# A nanobody against a TetR/AcrR family ligand-binding domain protein

The target was a TetR/AcrR family transcriptional regulator C-terminal ligand-binding domain-containing protein from Actinomycetes.

Target sequence: MAAYRRLATTAPLPDTGTLRGDVLELLRGANRHWSSPLGAILRELLSAAGGATDFLAQLQDRSGEAAAAPWLTVLGRAVARGEVAPEALHPRVATVAVVLLRNEFVVRGVPTAPDDVLVEITDEVYLPLVRSRGTAPG

Starting nanobody: QVQLVESGGALVQPGGSLRLSCAASGFLVSEAVVRWYRQAPGKEREWVAGMLGSLSIPSYEDSVKGRFTISRDDARNTVYLQMNSLKPEDTAVYYCNVEIGRDYWGQGTQVTVSS

In silico complex, binder last:
Amino acid sequence: MAAYRRLATTAPLPDTGTLRGDVLELLRGANRHWSSPLGAILRELLSAAGGATDFLAQLQDRSGEAAAAPWLTVLGRAVARGEVAPEALHPRVATVAVVLLRNEFVVRGVPTAPDDVLVEITDEVYLPLVRSRGTAPG
Amino acid sequence: QVQLVESGGALVQPGGSLRLSCAASGFLVSEAVVRWYRQAPGKEREWVAGMLGSLSIPSYEDSVKGRFTISRDDARNTVYLQMNSLKPEDTAVYYCNVEIGRDYWGQGTQVTVSS
């Protein structure tokens, strides 16, 4: 966990000027992580457990909290520039894209997610969800 | 009633600095999304900087990063835009915008950067 926290705090967050660009870059980074040799080991452990064990569930939960901060920051910047409404700032909304990507690795067992799957998650799920949480007056 | 009053716009030489203020009443700036926009003559209004008050997350347009800083004073319920290293391209009317339930706008303050 210490090495994970160090990597998470030293990696630059994407700042492409748009939410879409930032989300795609975050997903591509996560995809590289889960496709790495460490990611392959973790997928094998999850597969062998036949579902989440207490240990693996705790690892996923703590990794989820650490991963949530980049997503909240990226989404918060989008709110600050007026791209999406403040109502989009919900922890489950902010992280739904990475949860869907994790499903590709953990449940579907892919060795890597194709980039068009990342685009699909972004364009068909994430962006419509966050944009639908607008504050349009009554 | 929500009211926003900008001040601090002035004529300044290139390389100079200004601090714009936006005094707010009727709500807490710490609970709002506060933003600065600017509009140069003959151009569309453009976003400059913003701050998500509840998490204190600032964001900046690329051309002002490193030169402008958005901040707030919660005791005075006031938002600031510190503008350093000003360029002629920064000449514009600067507007304070607040989103809390809906958008509210100030009247604007003129910044002119000229030799």

All structures and binding outcomes described here were computed predictions, not measurements.

## CDR2 and the target helix

Round 1 made the mutation I57P in the nanobody's CDR2 (numbering is sequential along each chain), and the variant was predicted to bind worse than its parent, the starting design. Ile57 had rested against Gly76 and Arg77 in a target helix, whereas the proline variant could not be placed reliably. Glycine leaves an open patch on a helix, which isoleucine may have covered better than proline could. Proline may also have distorted the loop.

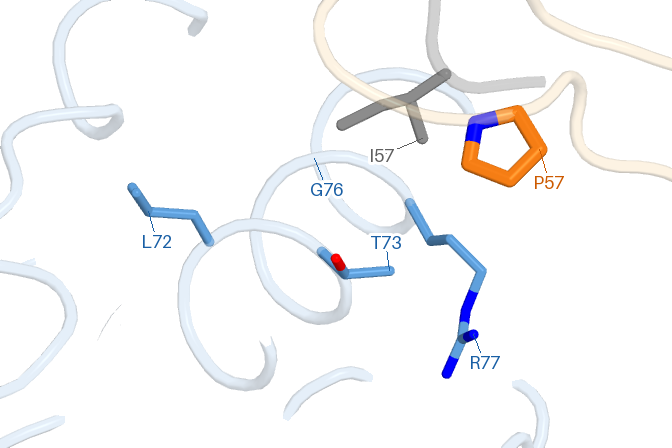
I57P beside target Leu72, Thr73, Gly76 and Arg77, with the old side chain in gray, the new one in orange and target residues in blue. The close-ups each come from a single predicted structure, whose polar contacts are dashed; the discussion ignores those that don't recur across predictions.

In round 2, the CDR2 mutation S59G was predicted to diminish binding. Ser59 had lain against target Arg77, and without its side chain the binding geometry became uncertain. Glycine probably gave up a small contact while loosening the backbone. The starting design remained the parent.

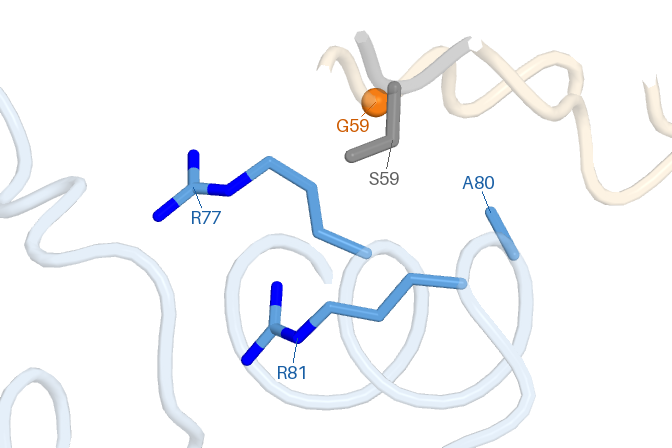
S59G with target Arg77, Ala80 and Arg81.

## CDR1 and CDR3 at the helix end and adjoining loop

Round 3 introduced R35Y in CDR1, giving a variant predicted to bind far worse. Arg35 had hydrogen-bonded to the backbone of target Val79 and Ala80, and no dependable complex emerged with tyrosine. Carbonyl groups exposed at the end of a helix suit a positive side chain with several hydrogen-bond donors, a role that one hydroxyl on a rigid ring presumably could not fill. Arg35 was kept.

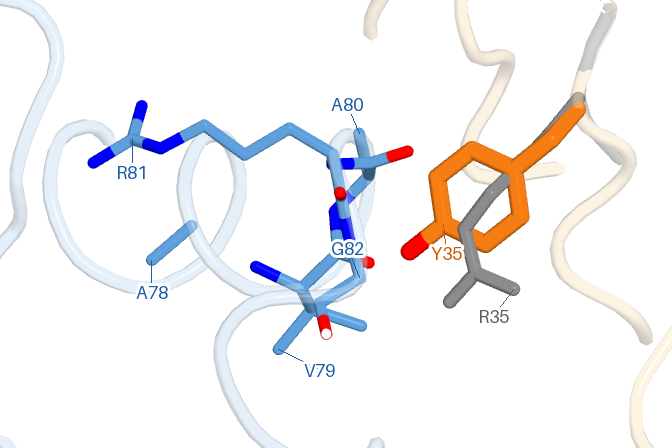
R35Y overlaid on the parent's pose, with target Val79, Ala80, Arg81 and Gly82.

The CDR3 mutation E99P, in round 4, was predicted to boost binding. Glu99 had touched Pro86 in a target loop but also sat near the like charge of target Glu87. Pro99 made no persistent contact, and the binder's framework Trp47 lost its packing against target Ala80. Added contact at the mutated site therefore could not explain the gain, although relief of charge repulsion or a stiffer CDR3 might. This variant became the parent.

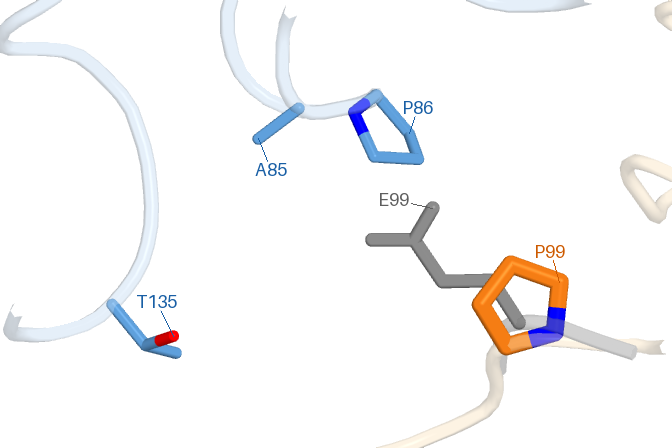
E99P with target Ala85, Pro86 and Thr135.

## The CDR2 face and its surroundings

Round 5 combined G50S, M51V, L52F and P58W in CDR2, which together were predicted to diminish binding sharply. In the parent, Leu52 lay against target Gly76 and Leu89, Gly50 and Met51 grazed target Ala80, and Pro58 just reached target Arg77. The variant had no well-defined position on the target. Three of the mutations added bulk, so crowding was plausible, but none could be singled out.

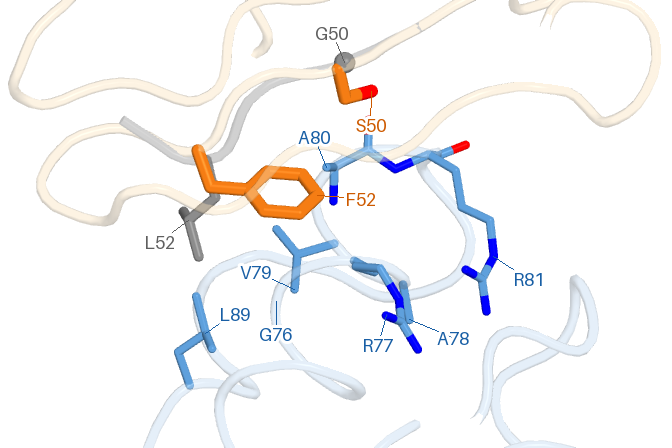
L52F and G50S overlaid on the parent's pose, with target Gly76, Val79, Ala80 and Leu89.

With L52G, L55F, P58E and S59N, the round 6 variant was predicted to bind far worse. These CDR2 mutations removed the leucine side chain that spanned target Gly76 and Leu89 and altered two residues beside target Arg77, while binder Leu55 had no lasting contact to lose. Lost packing may have contributed, but the modelled complex was too uncertain to show it.

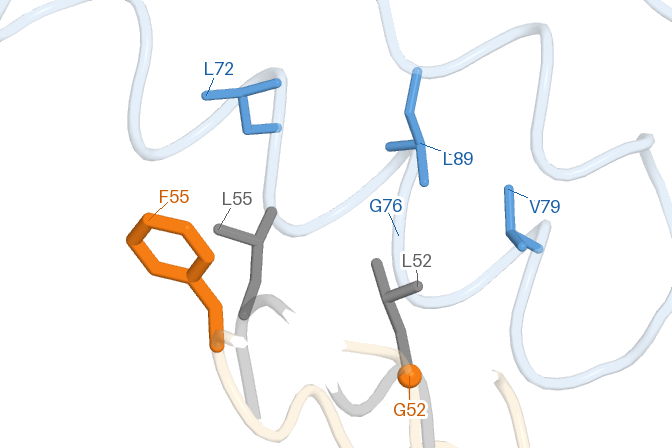
L52G and L55F overlaid on the parent's pose, with target Leu72, Gly76, Val79 and Leu89.

Round 7 applied S59G to the parent carrying Pro99, and the mutation was predicted to diminish binding greatly. Once more, removing the serine that met target Arg77 left the nanobody without a reliable placement. A loss in both backgrounds suggested that this small side chain mattered, either as a contact or as a restraint on the backbone.

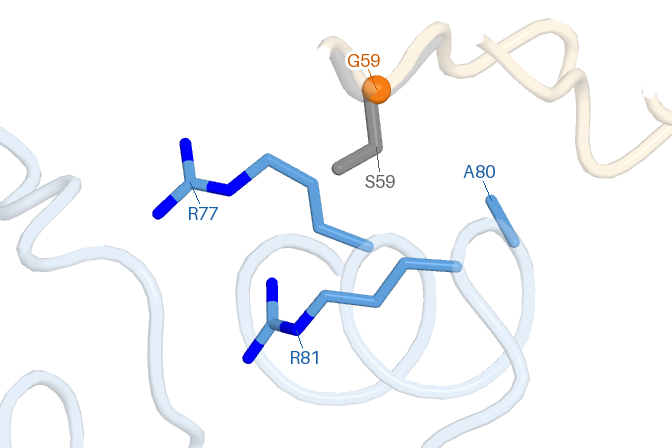
S59G overlaid on the parent's pose, with target Arg77, Ala80 and Arg81.

Round 8 joined V33I in CDR1 to G50K, L52N and I57L in CDR2, and the result was predicted to bind much worse. All four original residues had touched the target: Val33 met its Val79, Gly50 brushed its Ala80, Leu52 met its Gly76 and Leu89, and Ile57 its Gly76 and Arg77. No convincing arrangement replaced these contacts. Lysine may have been too large for the glycine site, though its effect could not be separated from the others.

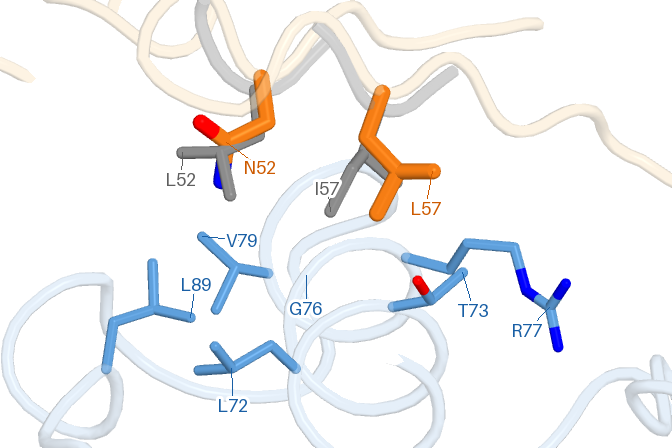
I57L and L52N overlaid on the parent's pose, with target Gly76, Arg77, Val79 and Leu89.

In round 9, E31K in CDR1, S56D and P58T in CDR2, and D103E in CDR3 were predicted to leave binding about the same. Binder positions 31, 56 and 103 had no stable contact before or after, and Thr58 skimmed target Arg77 as proline had. Elsewhere, binder Trp47 and Pro99 gained packing against target Ala80 and Pro86, respectively, while binder Leu52 lost target Gly76. The mutated sites were probably peripheral enough to tolerate these changes. The parent was retained.

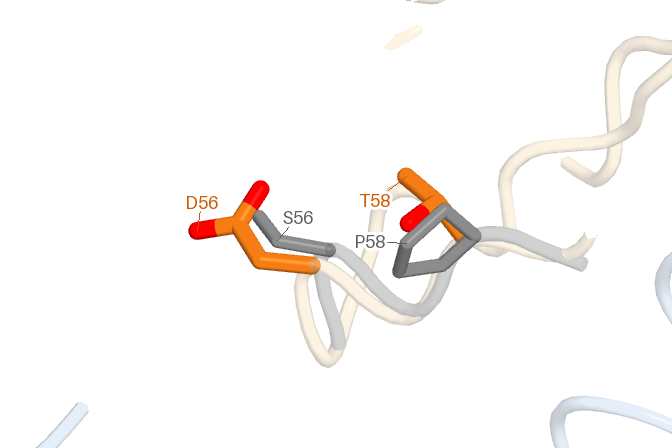
P58T and S56D, with no target residue near enough to be drawn.

## CDR2 opposite target Arg77, Ala80 and Leu89

Round 10 tested G50D alone, and the variant was predicted to bind far worse. Gly50 had made only glancing contact with target Ala80, yet with aspartate no trustworthy complex was found. A glycine can matter for the room it leaves. Here a carboxylate may have crowded the helix or been shielded from water without a compensating partner.

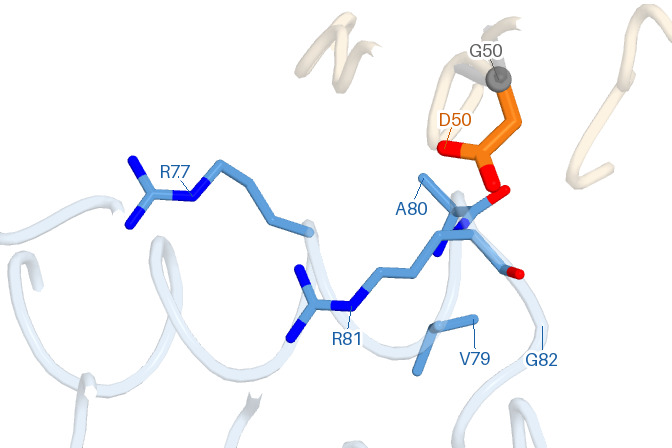
G50D overlaid on the parent's pose, with target Arg77, Val79, Ala80 and Arg81.

S59I, in round 11, was predicted to diminish binding severely. Serine had fitted against target Arg77, whereas the larger, branched isoleucine left the docking unresolved. Since glycine had also fared poorly, the site appeared to prefer a small polar side chain to either an absent or a bulky nonpolar one.

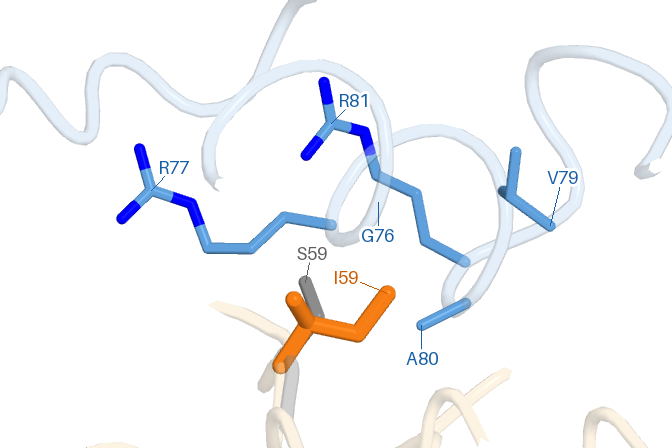
S59I overlaid on the parent's pose, with target Gly76, Arg77, Ala80 and Arg81.

Round 12 made L52F by itself, and this design was predicted to bind much worse. Leucine's contacts with target Gly76 and Leu89 gave way to an uncertain complex. Both side chains are hydrophobic, so the likelier difficulty was the width and rigidity of the ring. This mutation alone could have sufficed for the loss in round 5, although its companions there were not thereby shown to be harmless.

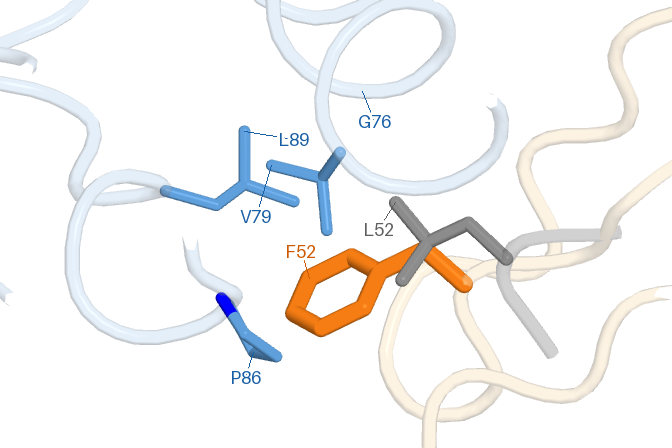
L52F with target Gly76, Val79, Pro86 and Leu89.

Round 13 made L52E at the same site, and this design was predicted to bind better. Glu52 kept the contact with target Leu89 and met target Val79 in place of Gly76, while binder Leu55 came to rest on target Leu72. No salt bridge appeared for the new charge. Glutamate's slender, flexible stem may have packed against the nonpolar residues while its tip stayed in water. L52E was carried forward with E99P.

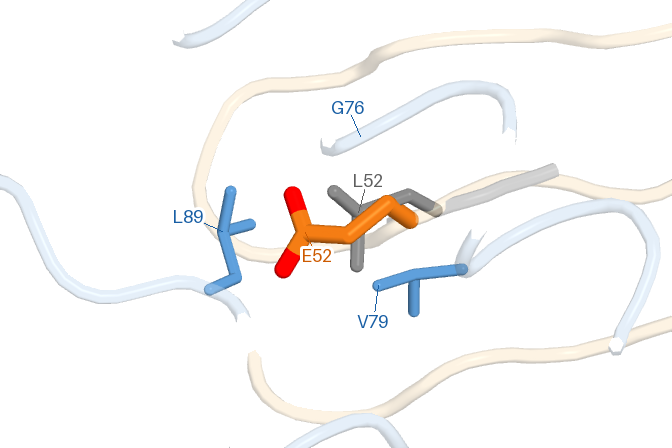
L52E with target Gly76, Val79 and Leu89.

## The CDR2 tip and neighbouring loops

Round 14 brought E52D, G53S, S54T and P58T, a set predicted to diminish binding greatly. In the parent, Glu52 lay against target Val79 and Leu89, Gly53 made no sustained contact, and Ser54 and Pro58 brushed target Leu89 and Arg77, respectively. The variant could not be positioned with confidence. Aspartate's shorter stem may have drawn charge onto the nonpolar patch, or replacing Gly53 may have strained the turn. P58T was a weaker suspect, having been tolerated among the round 9 mutations.

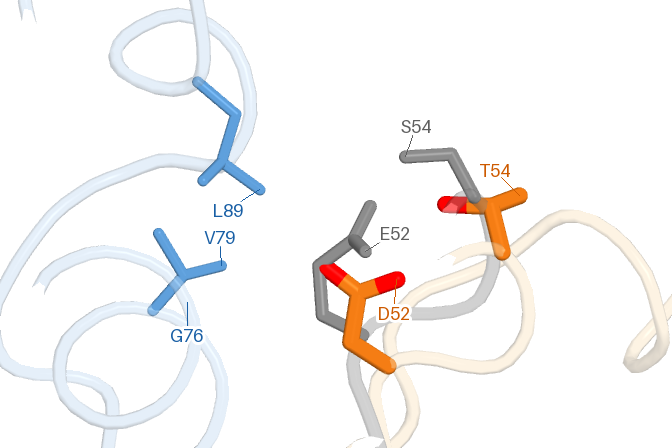
E52D and S54T with target Gly76, Val79 and Leu89.

Round 15 brought E31K, S54K, P58T and the reversion P99E, a set predicted to boost binding. Glu99 again rested on target Pro86, and binder Glu52 added target Gly76 to its contacts. Lys54 grazed target Met1, whereas serine had grazed target Leu89. Thr58 stayed in light contact with target Arg77, and Lys31 had no steady partner.

No single mutation could be credited. The two lysines made the binder more positive, which might have offset any repulsion at Glu99, and the proline favored in round 4 was evidently dispensable in this setting. All four mutations passed into the new parent.

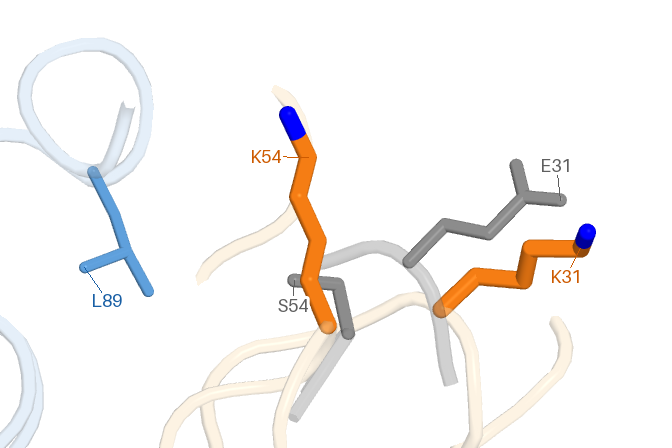
S54K and E31K with target Leu89.

In round 16, the CDR3 mutation D103E was predicted to leave binding essentially unchanged. Neither aspartate nor glutamate engaged the target consistently, so an extra methylene with the same charge presumably had little to act on. The mutation was not kept.

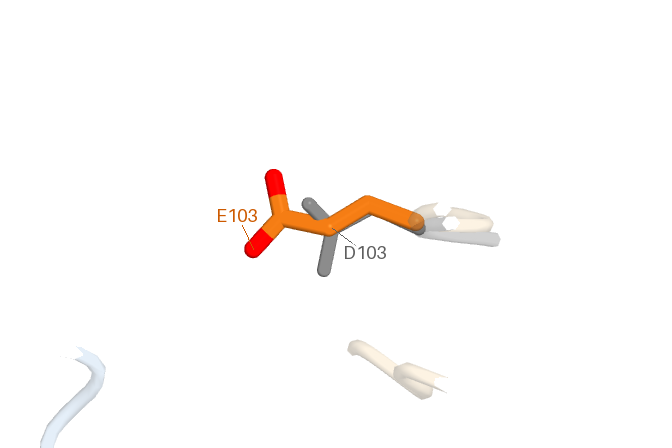
D103E, with no target residue near enough to be drawn.

Round 17 combined G50F, L55W, S56T and T58W in CDR2, yielding a variant predicted to bind far worse. The parent's Leu55 sat among target Tyr4, Leu72 and Leu89, a largely hydrophobic group well suited to leucine. Binder Gly50, Ser56 and Thr58 lightly touched target Ala80, Arg5 and Arg77, respectively. No reliable complex was obtained with the three new aromatic side chains, which probably overfilled this face, though their separate effects were unknown.

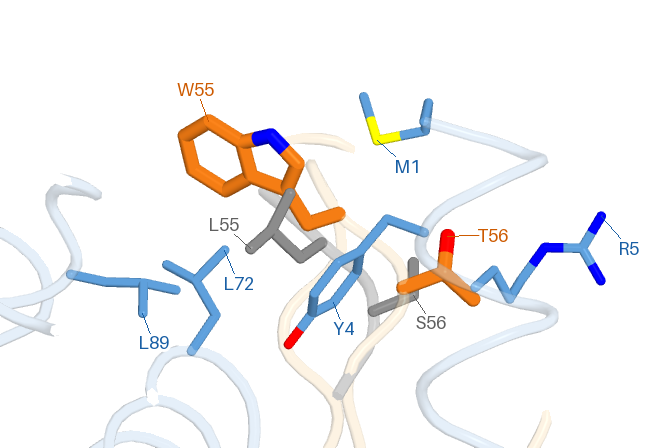
L55W and S56T overlaid on the parent's pose, with target Met1, Tyr4, Arg5, Leu72 and Leu89.

## The whole interface

The best design was that of round 15, which differed from the start by E31K, L52E, S54K and P58T. It was predicted to bind far better than the starting nanobody, and its interface was modelled with moderate confidence.

Final nanobody: QVQLVESGGALVQPGGSLRLSCAASGFLVSKAVVRWYRQAPGKEREWVAGMEGKLSITSYEDSVKGRFTISRDDARNTVYLQMNSLKPEDTAVYYCNVEIGRDYWGQGTQVTVSS

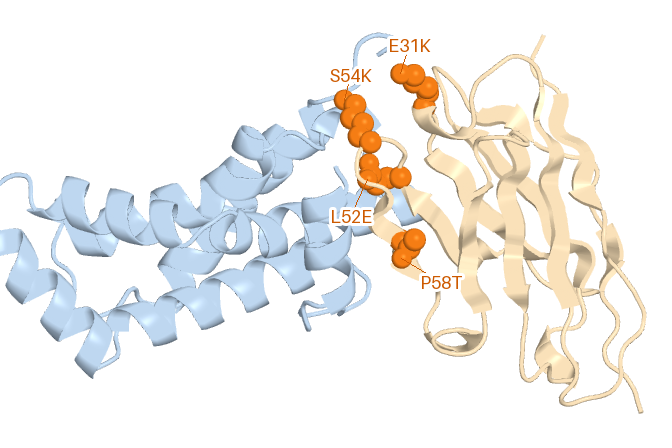
The whole final complex, with the target in pale blue, the binder in pale orange and side chains that differ from the start as orange spheres.

The predictions favored a binder that held the target helix from Gly76 to Arg81 through backbone hydrogen bonds and close packing. Binder Arg35 bonded to the backbone of target Val79 and Ala80, and tyrosine was a poor substitute. Binder Trp47 bonded to the backbone of target Ala80 and lay against that residue and Arg81. Binder Val33 supplied nonpolar contact with target Val79 and Pro86, and framework Lys65 formed a salt bridge with target Asp15. The case for Trp47, Val33 and Lys65 rested on modelled contacts, since none was mutated alone.

In CDR2, the predictions favored glycine at 50, glutamate over leucine at 52, a nonpolar isoleucine at 57 and a small polar serine at 59, with Leu55 reaching target Tyr4, Leu72 and Leu89. Binder position 99 accommodated proline or glutamate, depending on the background, and positions 31 and 103 tolerated the substitutions tried. The changes to avoid, by these predictions, were aspartate at 50, phenylalanine at 52, proline at 57, glycine or isoleucine at 59, and several aromatic side chains added to CDR2 at once.